User: The target is a DUF433 domain-containing protein from Chloroflexota.

Target sequence: MIEKATRMSEVTVLSIDTIVSDPKIRSGRPIIAGTTLMVQDVAAHHIYRKYTPEELAAQLQLSLAQVFAALAYYYDHKDEIDAQIEENDRLIREAKEKGFGQRHPPVLR

Starting nanobody, numbered sequentially: QVQLVESGGGLVQAGGSLRLSCAASRRTFSLYDMAWFRQAPGKEREFVAKIESLGGSTTYGDSVKGRFTISRDKGKNTVYLQMDSLKPEDTAVYYCAAQYPRYEGTDEENFGYWGQGTQVTVSS

Co-folded model of the target and the binder:
Amino acid sequence: MIEKATRMSEVTVLSIDTIVSDPKIRSGRPIIAGTTLMVQDVAAHHIYRKYTPEELAAQLQLSLAQVFAALAYYYDHKDEIDAQIEENDRLIREAKEKGFGQRHPPVLR
Amino acid sequence: QVQLVESGGGLVQAGGSLRLSCAASRRTFSLYDMAWFRQAPGKEREFVAKIESLGGSTTYGDSVKGRFTISRDKGKNTVYLQMDSLKPEDTAVYYCAAQYPRYEGTDEENFGYWGQGTQVTVSS
């Protein structure tokens, strides 16, 4: 009688090393390896300007694999990356409130 | 540190033309939407034109549509405003501004970076 083949249960994790963090680049924010382009830059253009992955690859001189890796990483880490974007906006808003904007921004009434 | 610097303003006769430039002095704004705003004496600052960070899609204010053209040279990190058929009501201080793509629209509060402005005066 032929014995049923034993199912192997070990999973080998295959990694994509396209997305990296380097503390010397962009303050350690996720970037595409070999560039200074952040994951958030790719994601923001895709989501808010509706550029397709193909358009992003062409415009940023990236492979489709690099673009899709950035988008996948973004959606896997969405809250963290969105918070990093919003923190920059808070700092800019605070500088304007301290009077720098009154020297450049519009005159009301 | 100044990050956006406008130039090319001046005095011009009605019907004439001017070209404004906006240069980024640091880190590329090639990933930002770039825009021009203007403020005439006694008026609120108004949107003039915007060019998107990638792909070059443009938007114009109603009062300048058909007369003004925004363009950019990403290699030089420079944005231009070509102003043709100028009118006395185009007299204003013109400002360059930048908007990260997470923000959208043409309202000035959605632009985080601003230049100091350049004066354009159109005489009758």

All structures and outcomes here come from computer prediction, not from experiment.

What do L54Y and P101A do? Leu54 in CDR2 touches target His45, Tyr51, Gln59 and Leu60, and Pro101 in CDR3 touches Ala44, His45 and Arg49.

Reply: They are predicted to be harmless, and the starting design remains the current lead. Tyr54 trades most of leucine's contacts for a hydrogen bond to target Glu55, while Ala101 keeps most of proline's. Gains and losses may cancel.

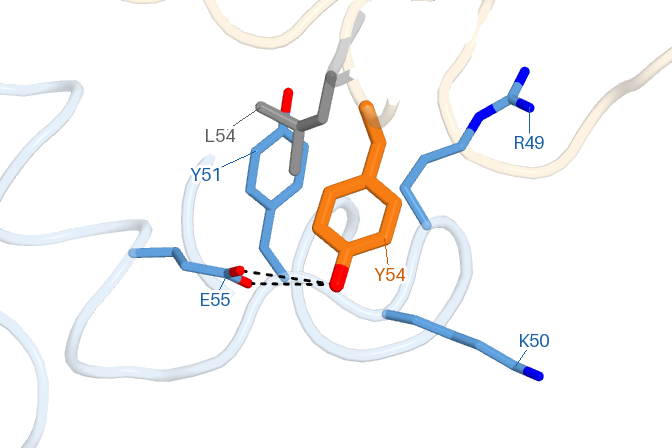
L54Y near target Tyr51 and Glu55, with the old side chain gray, the new one orange and target residues blue. Here and below, any dashes link polar atoms that lie close in one sampled model; the description keeps to bonds found in a majority of the models.

User: What about D33W, E52W and Q99E? Asp33 in CDR1 forms a salt bridge with target Arg49, Glu52 hydrogen-bonds to Tyr51, and Gln99 grazes Arg49.

Reply: Predicted affinity is far lower, with no reliable placement of the nanobody. Two bulky tryptophans may fit poorly where acids made polar contacts.

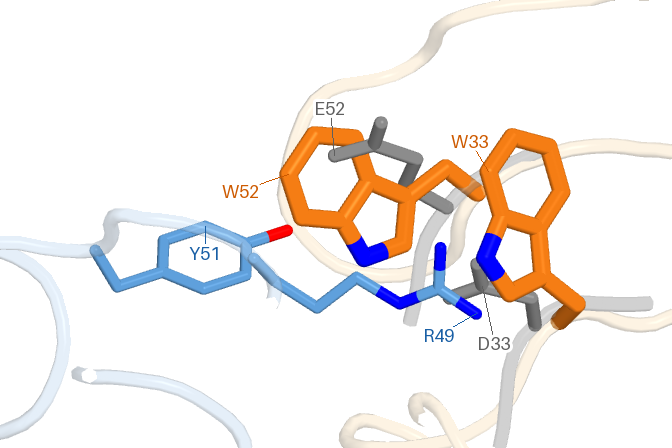
E52W and D33W near target Arg49 and Tyr51.

User: And Q99E with R27H? Arg27 in CDR1 has no lasting target contact.

Reply: Predicted affinity is about unchanged, so the lead stays. His27 touches target Leu37 and Glu99 forms a salt bridge with Arg49, but lost CDR2 contacts with His45 may offset this.

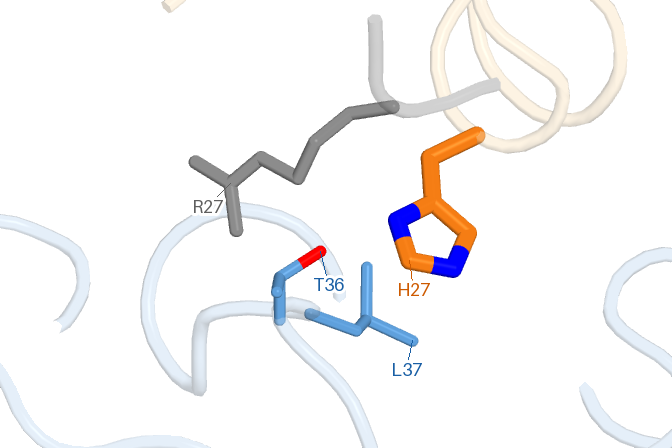
R27H near target Thr36 and Leu37.

User: How do F29S and G55F fare? Phe29 makes no stable contact, and Gly55 brushes target Tyr51 and Gln59.

Reply: They are expected to help, and this design becomes the current lead. Ser29 stays off the interface, while Phe55 rests against target Tyr51, Glu55 and Gln59. The ring plausibly adds buried surface, though neither substitution is tested alone.

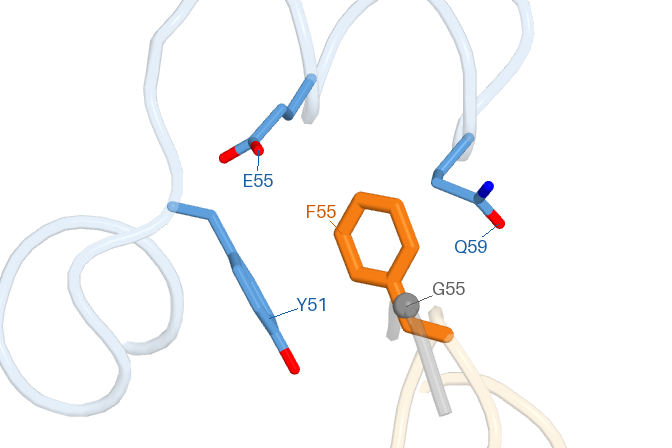
G55F near target Tyr51, Glu55 and Gln59.

User: What of S29Y, L31I, P101Y and R102Y? Besides Ser29 and Pro101, these replace Leu31, against target Leu37, Asp41 and His45, and Arg102, salt-bridged to Glu86 and Asp89.

Reply: The design is much less likely to bind, by the model, and its placement is uncertain. Tyr102 cannot form salt bridges, and Tyr101 may crowd the target helix.

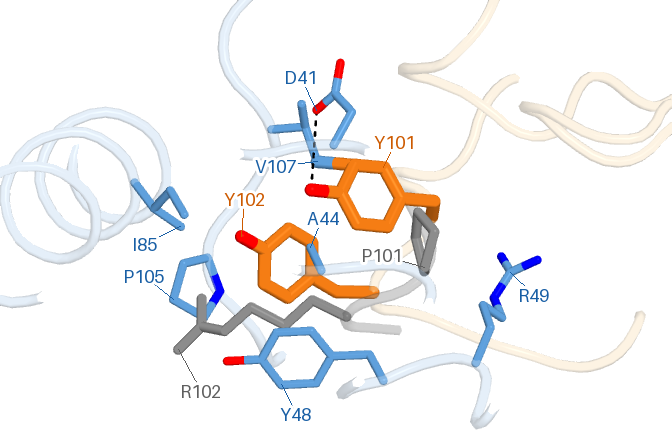
P101Y and R102Y near target Ala44, Tyr48 and Arg49.

User: Suppose L31F and P101V come with F55G, removing the ring beside target Tyr51?

Reply: That is expected to hurt. Phe31 additionally reaches target Leu60 and Val101 keeps proline's contacts, but the nanobody shifts. Losing Phe55's packing may outweigh the gain.

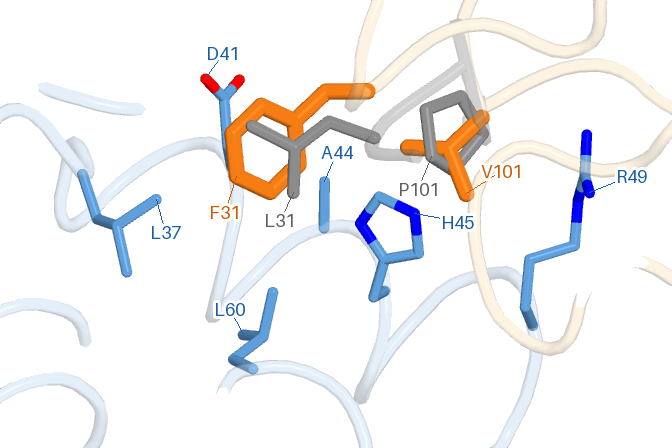
L31F and P101V near target Leu37, His45, Arg49 and Leu60.

User: What about L31H and L54T, replacing two leucines that touch target His45?

Reply: They are predicted to diminish binding sharply, leaving no trustworthy structure. Polar replacements probably suit the greasy surface around target Leu37 and Leu60 poorly.

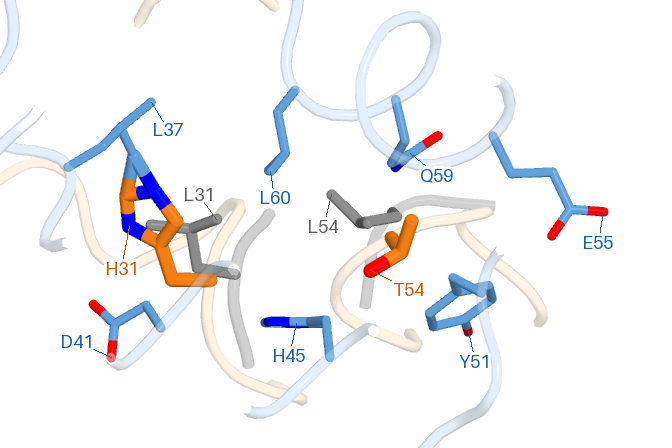
L31H and L54T near target Leu37, His45 and Leu60.

User: And L31F, F55G and P101V again, adding Q99R where glutamine grazes target Arg49?

Reply: Predicted affinity is higher, and all four enter the current lead. Phe31 reaches target Leu60, Val101 gains Tyr48 and Asp89, and the binder's Tyr32 and Tyr100 engage Asn88. Since the other three were predicted to hurt without it, Q99R makes the difference. Its own contact doesn't explain why, as it puts a positive charge near target Arg49; it may reposition CDR3.

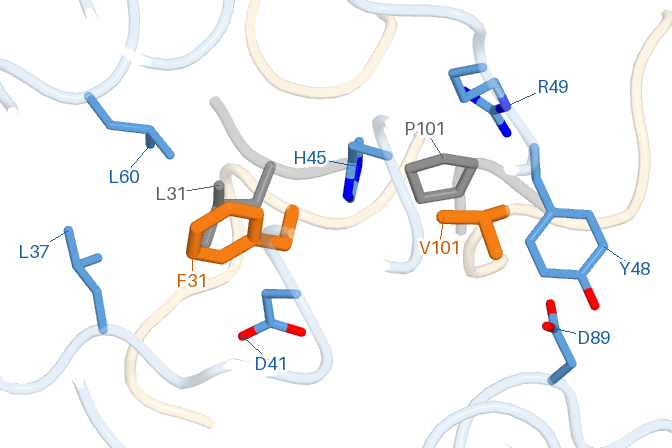
P101V and L31F near target His45, Tyr48, Leu60 and Asp89.

User: How about F31N, L54F, R102Y and T106D? Phe31 covers target Leu37, Asp41, His45 and Leu60; Leu54 touches His45 and Tyr51; Arg102 meets Tyr48 and Asp89; Thr106 has no regular partner.

Reply: The set is predicted to be very harmful. Asn31 keeps only target Asp41, Tyr102 loses Asp89, and Asp106 stays unengaged. Phe54 spreads to Leu56 and Leu60, apparently without compensating.

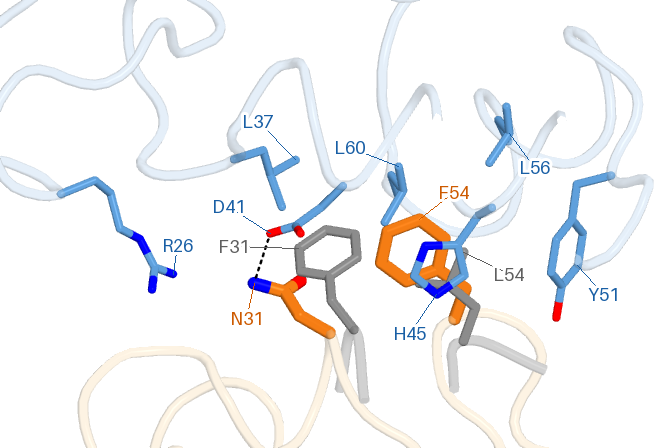
L54F and F31N near target Asp41, His45, Leu56 and Leu60.

User: What do M34L, E108A and Y113H do? Of the old residues, only Tyr113 in CDR3 holds the target, at Asn88.

Reply: They are predicted to boost binding and join the current lead. His113 keeps the hydrogen bond to target Asn88's backbone, and the other two make no lasting contact. The nanobody shifts, and its Arg27 gains target Met38, Asn88 and a salt bridge to Asp41, so the benefit may be indirect.

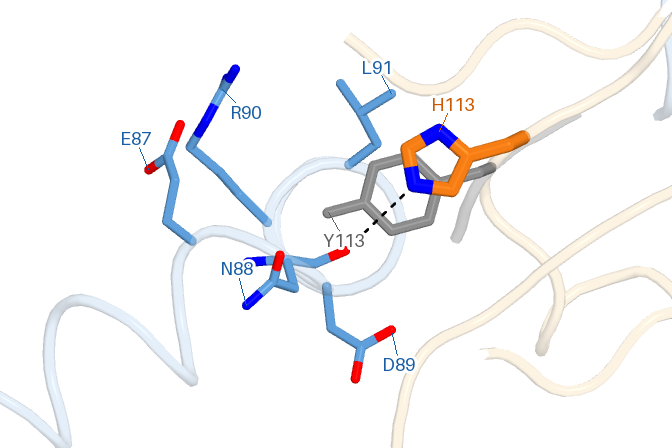
Y113H near target Asn88 and Asp89.

User: What about Y32L, R99Q and R102Y? Tyr32 hydrogen-bonds to target Asn88, Arg99 lies near Arg49, and Arg102 pairs with Glu86.

Reply: Predicted affinity is much lower, and no dependable complex emerges. Removing a hydroxyl and a salt bridge while undoing Q99R offers several possible causes.

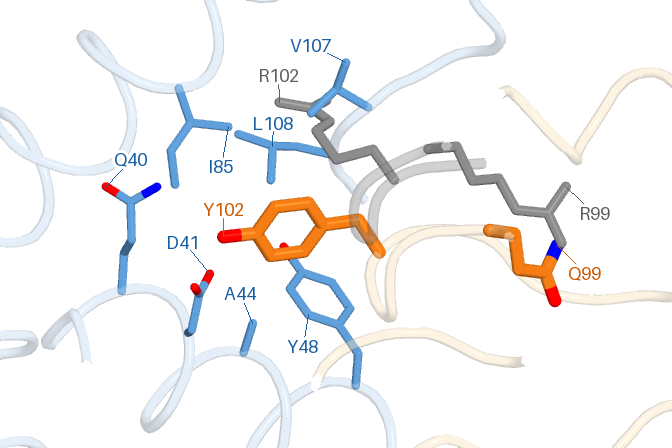
R102Y and R99Q near target Asp41, Tyr48 and Ile85.

User: And R27M, F31R, S53T and F111M? Arg27 pairs with target Asp41, Phe31 covers Leu37 and Leu60, Ser53 hydrogen-bonds to His45 and Tyr51, and Phe111 skims Ile92.

Reply: These are expected to hurt badly, and the binding position is unresolved. Methionine cannot keep the salt bridge, and arginine probably suits the leucine patch poorly.

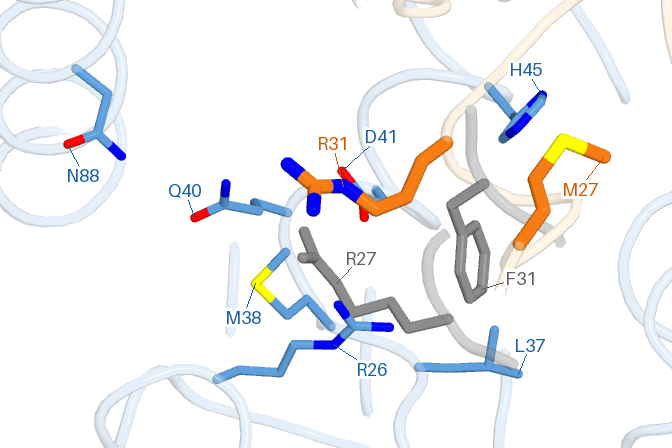
F31R and R27M near target Leu37, Met38 and Asp41.

User: What if F31L restores leucine on that patch, with E104L and F111I? Glu104 and Phe111 only brush target Tyr48 and Ile92.

Reply: Binding is far less likely, by the model, with no credible placement. Earlier leads carried Leu31, so the contacts don't readily explain this; the CDR3 substitutions may disturb the loop.

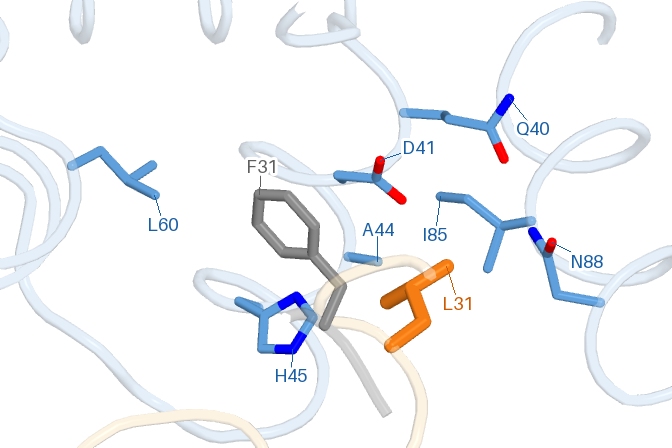
F31L near target Asp41, His45 and Leu60.

User: How do F31S and L54M fare, replacing two residues against target His45?

Reply: They are predicted to be strongly harmful. Met54 adds target Leu56, Gln59 and Leu60, but Ser31 touches only Asp41, and the binder's Arg27 loses its salt bridge. Extra CDR2 contacts again seem unable to replace a large side chain at 31.

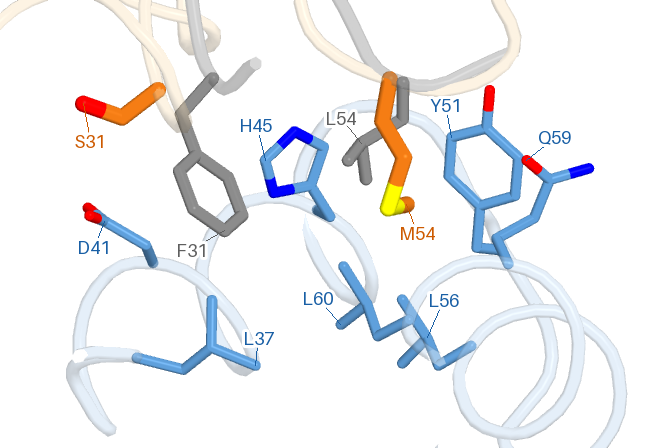
L54M and F31S near target Asp41, His45 and Leu60.

User: What of R27K and V101N? Arg27 holds target Asp41 and Asn88, while Val101 nestles against Ala44, His45, Tyr48 and Arg49.

Reply: They are predicted to diminish binding greatly. Lys27 makes no stable contact despite keeping the charge, and Asn101 moves toward target Asn88 and Ile92. The site valine filled probably prefers a nonpolar side chain.

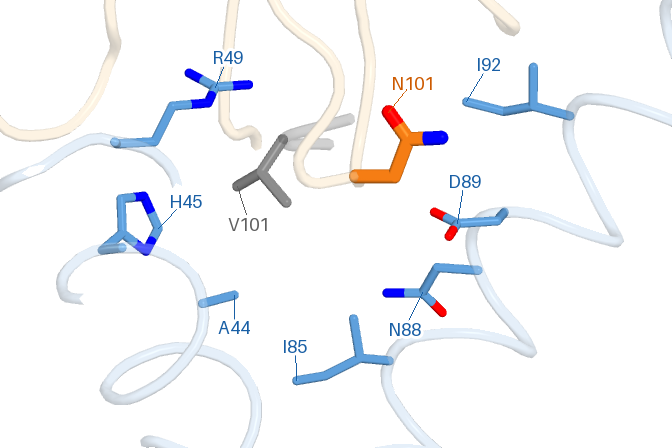
V101N near target Ala44, Arg49, Asn88 and Ile92.

User: And D33G, Y100W and V101I? Asp33 pairs with target Arg49, and Tyr100, beside Val101, hydrogen-bonds to Gln40 and Asp41 while touching Ala44 and Ile85.

Reply: Predicted affinity is far lower, and the model cannot settle on a complex. A salt bridge and a hydroxyl disappear, and larger side chains may overfill the center.

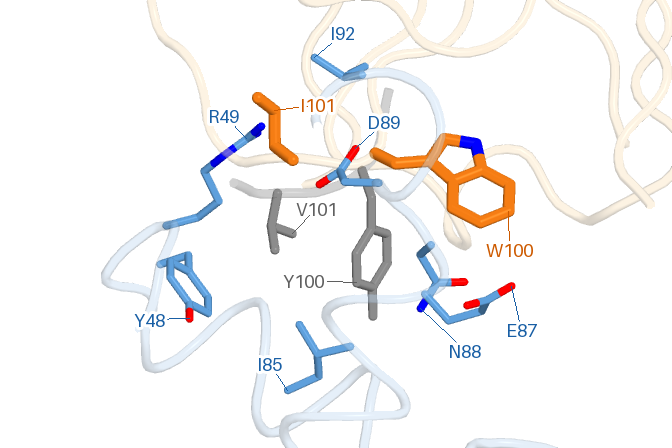
Y100W and V101I near target Tyr48, Arg49, Ile85 and Asn88.

User: What about R27V, L54Q and G112E? Arg27 pairs with target Asp41, Leu54 touches His45 and Tyr51, and Gly112 grazes Leu91 and Ile92.

Reply: They are expected to hurt severely, with the placement left uncertain. Valine removes the salt bridge, and the other two may bring polar groups against nonpolar surfaces.

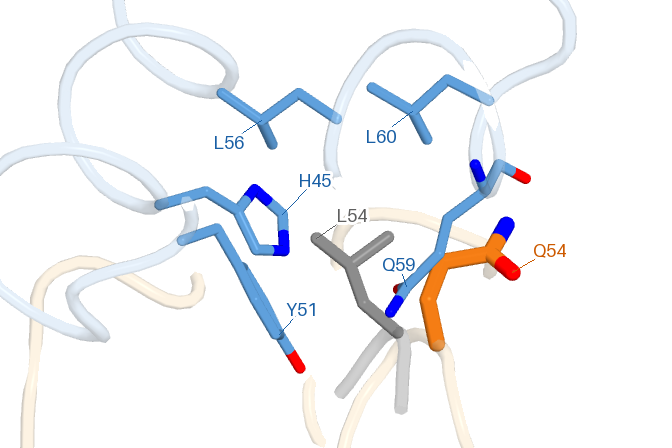
L54Q near target His45, Tyr51 and Leu60.

User: How about R27T, Y32F and N110A? Arg27 and Tyr32 hydrogen-bond to target Asn88, and Asn110 to Lys96.

Reply: The design is much less likely to bind, by the model. Thr27 and Ala110 have no lasting contacts, and Phe32 merely brushes target Ile92. These peripheral polar bonds may together steady the nanobody.

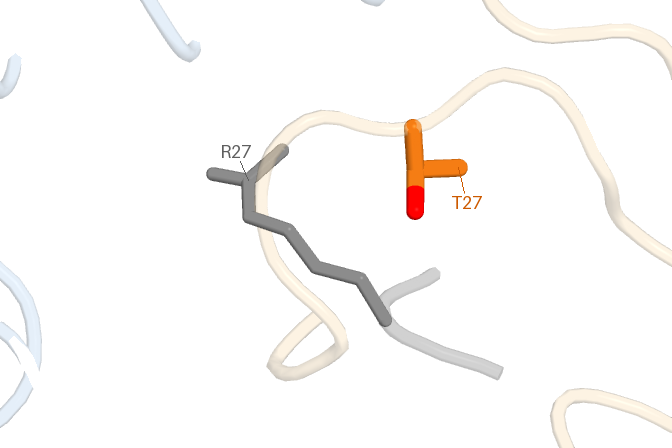
R27T, with no target residue close enough to be drawn.

User: And Y32R, Y100E and Y103H? These tyrosines touch target Asn88; Asp41 and Ile85; and Asp89, Ile92 and Lys96, respectively.

Reply: They are predicted to be highly harmful, and no convincing complex forms. Aromatic packing is probably lost, and target Asp41 may repel Glu100.

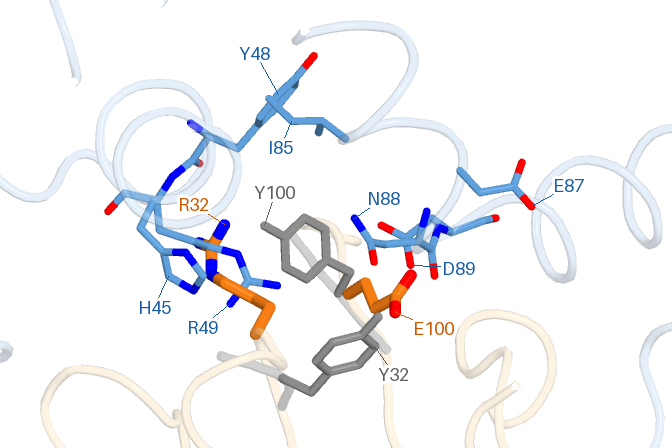
Y100E and Y32R near target His45, Ile85 and Asn88.

User: Which design is best overall?

Reply: The current lead, carrying F29S, L31F, M34L, Q99R, P101V, E108A and Y113H. Its predicted affinity is far higher than the starting design's, and its interface is modelled with confidence.

Final sequence: QVQLVESGGGLVQAGGSLRLSCAASRRTSSFYDLAWFRQAPGKEREFVAKIESLGGSTTYGDSVKGRFTISRDKGKNTVYLQMDSLKPEDTAVYYCAARYVRYEGTDAENFGHWGQGTQVTVSS

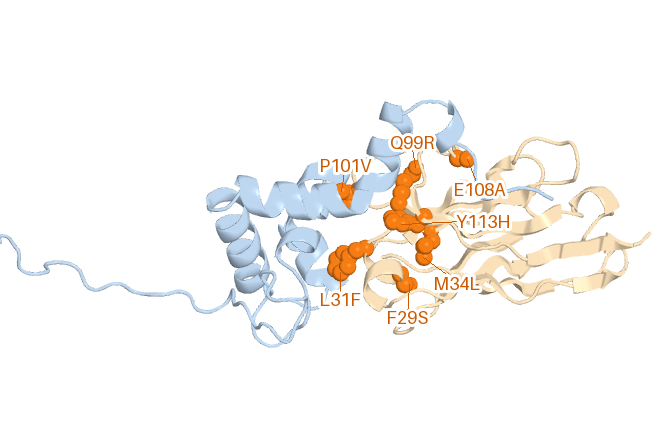
The final complex, with the target pale blue, the binder pale orange and changed side chains as orange spheres.

User: What does this target want from a binder?

Reply: The predictions favor nonpolar packing along the target's Asp41 to Arg49 helix and its neighbors. That means a large hydrophobic residue such as Phe31 over target Leu37 and Leu60, Leu54 against His45 and Tyr51, and a compact Val101 beside Ala44. Tyr100 supplies both a ring and a hydroxyl, spanning target Asp41 and Ile85.

Around this core they favor polar partners: the binder's Arg27 for target Asp41, Asp33 for Arg49, Arg102 for Glu86, and Tyr32 for Asn88. Arg99 is favored alongside Phe31 and Val101, despite the like charge nearby.

They disfavor designs with polar residues at 31, added bulk at 100 or 101, or those polar partners removed. Because the substitutions come in groups, most single-position preferences remain inferences.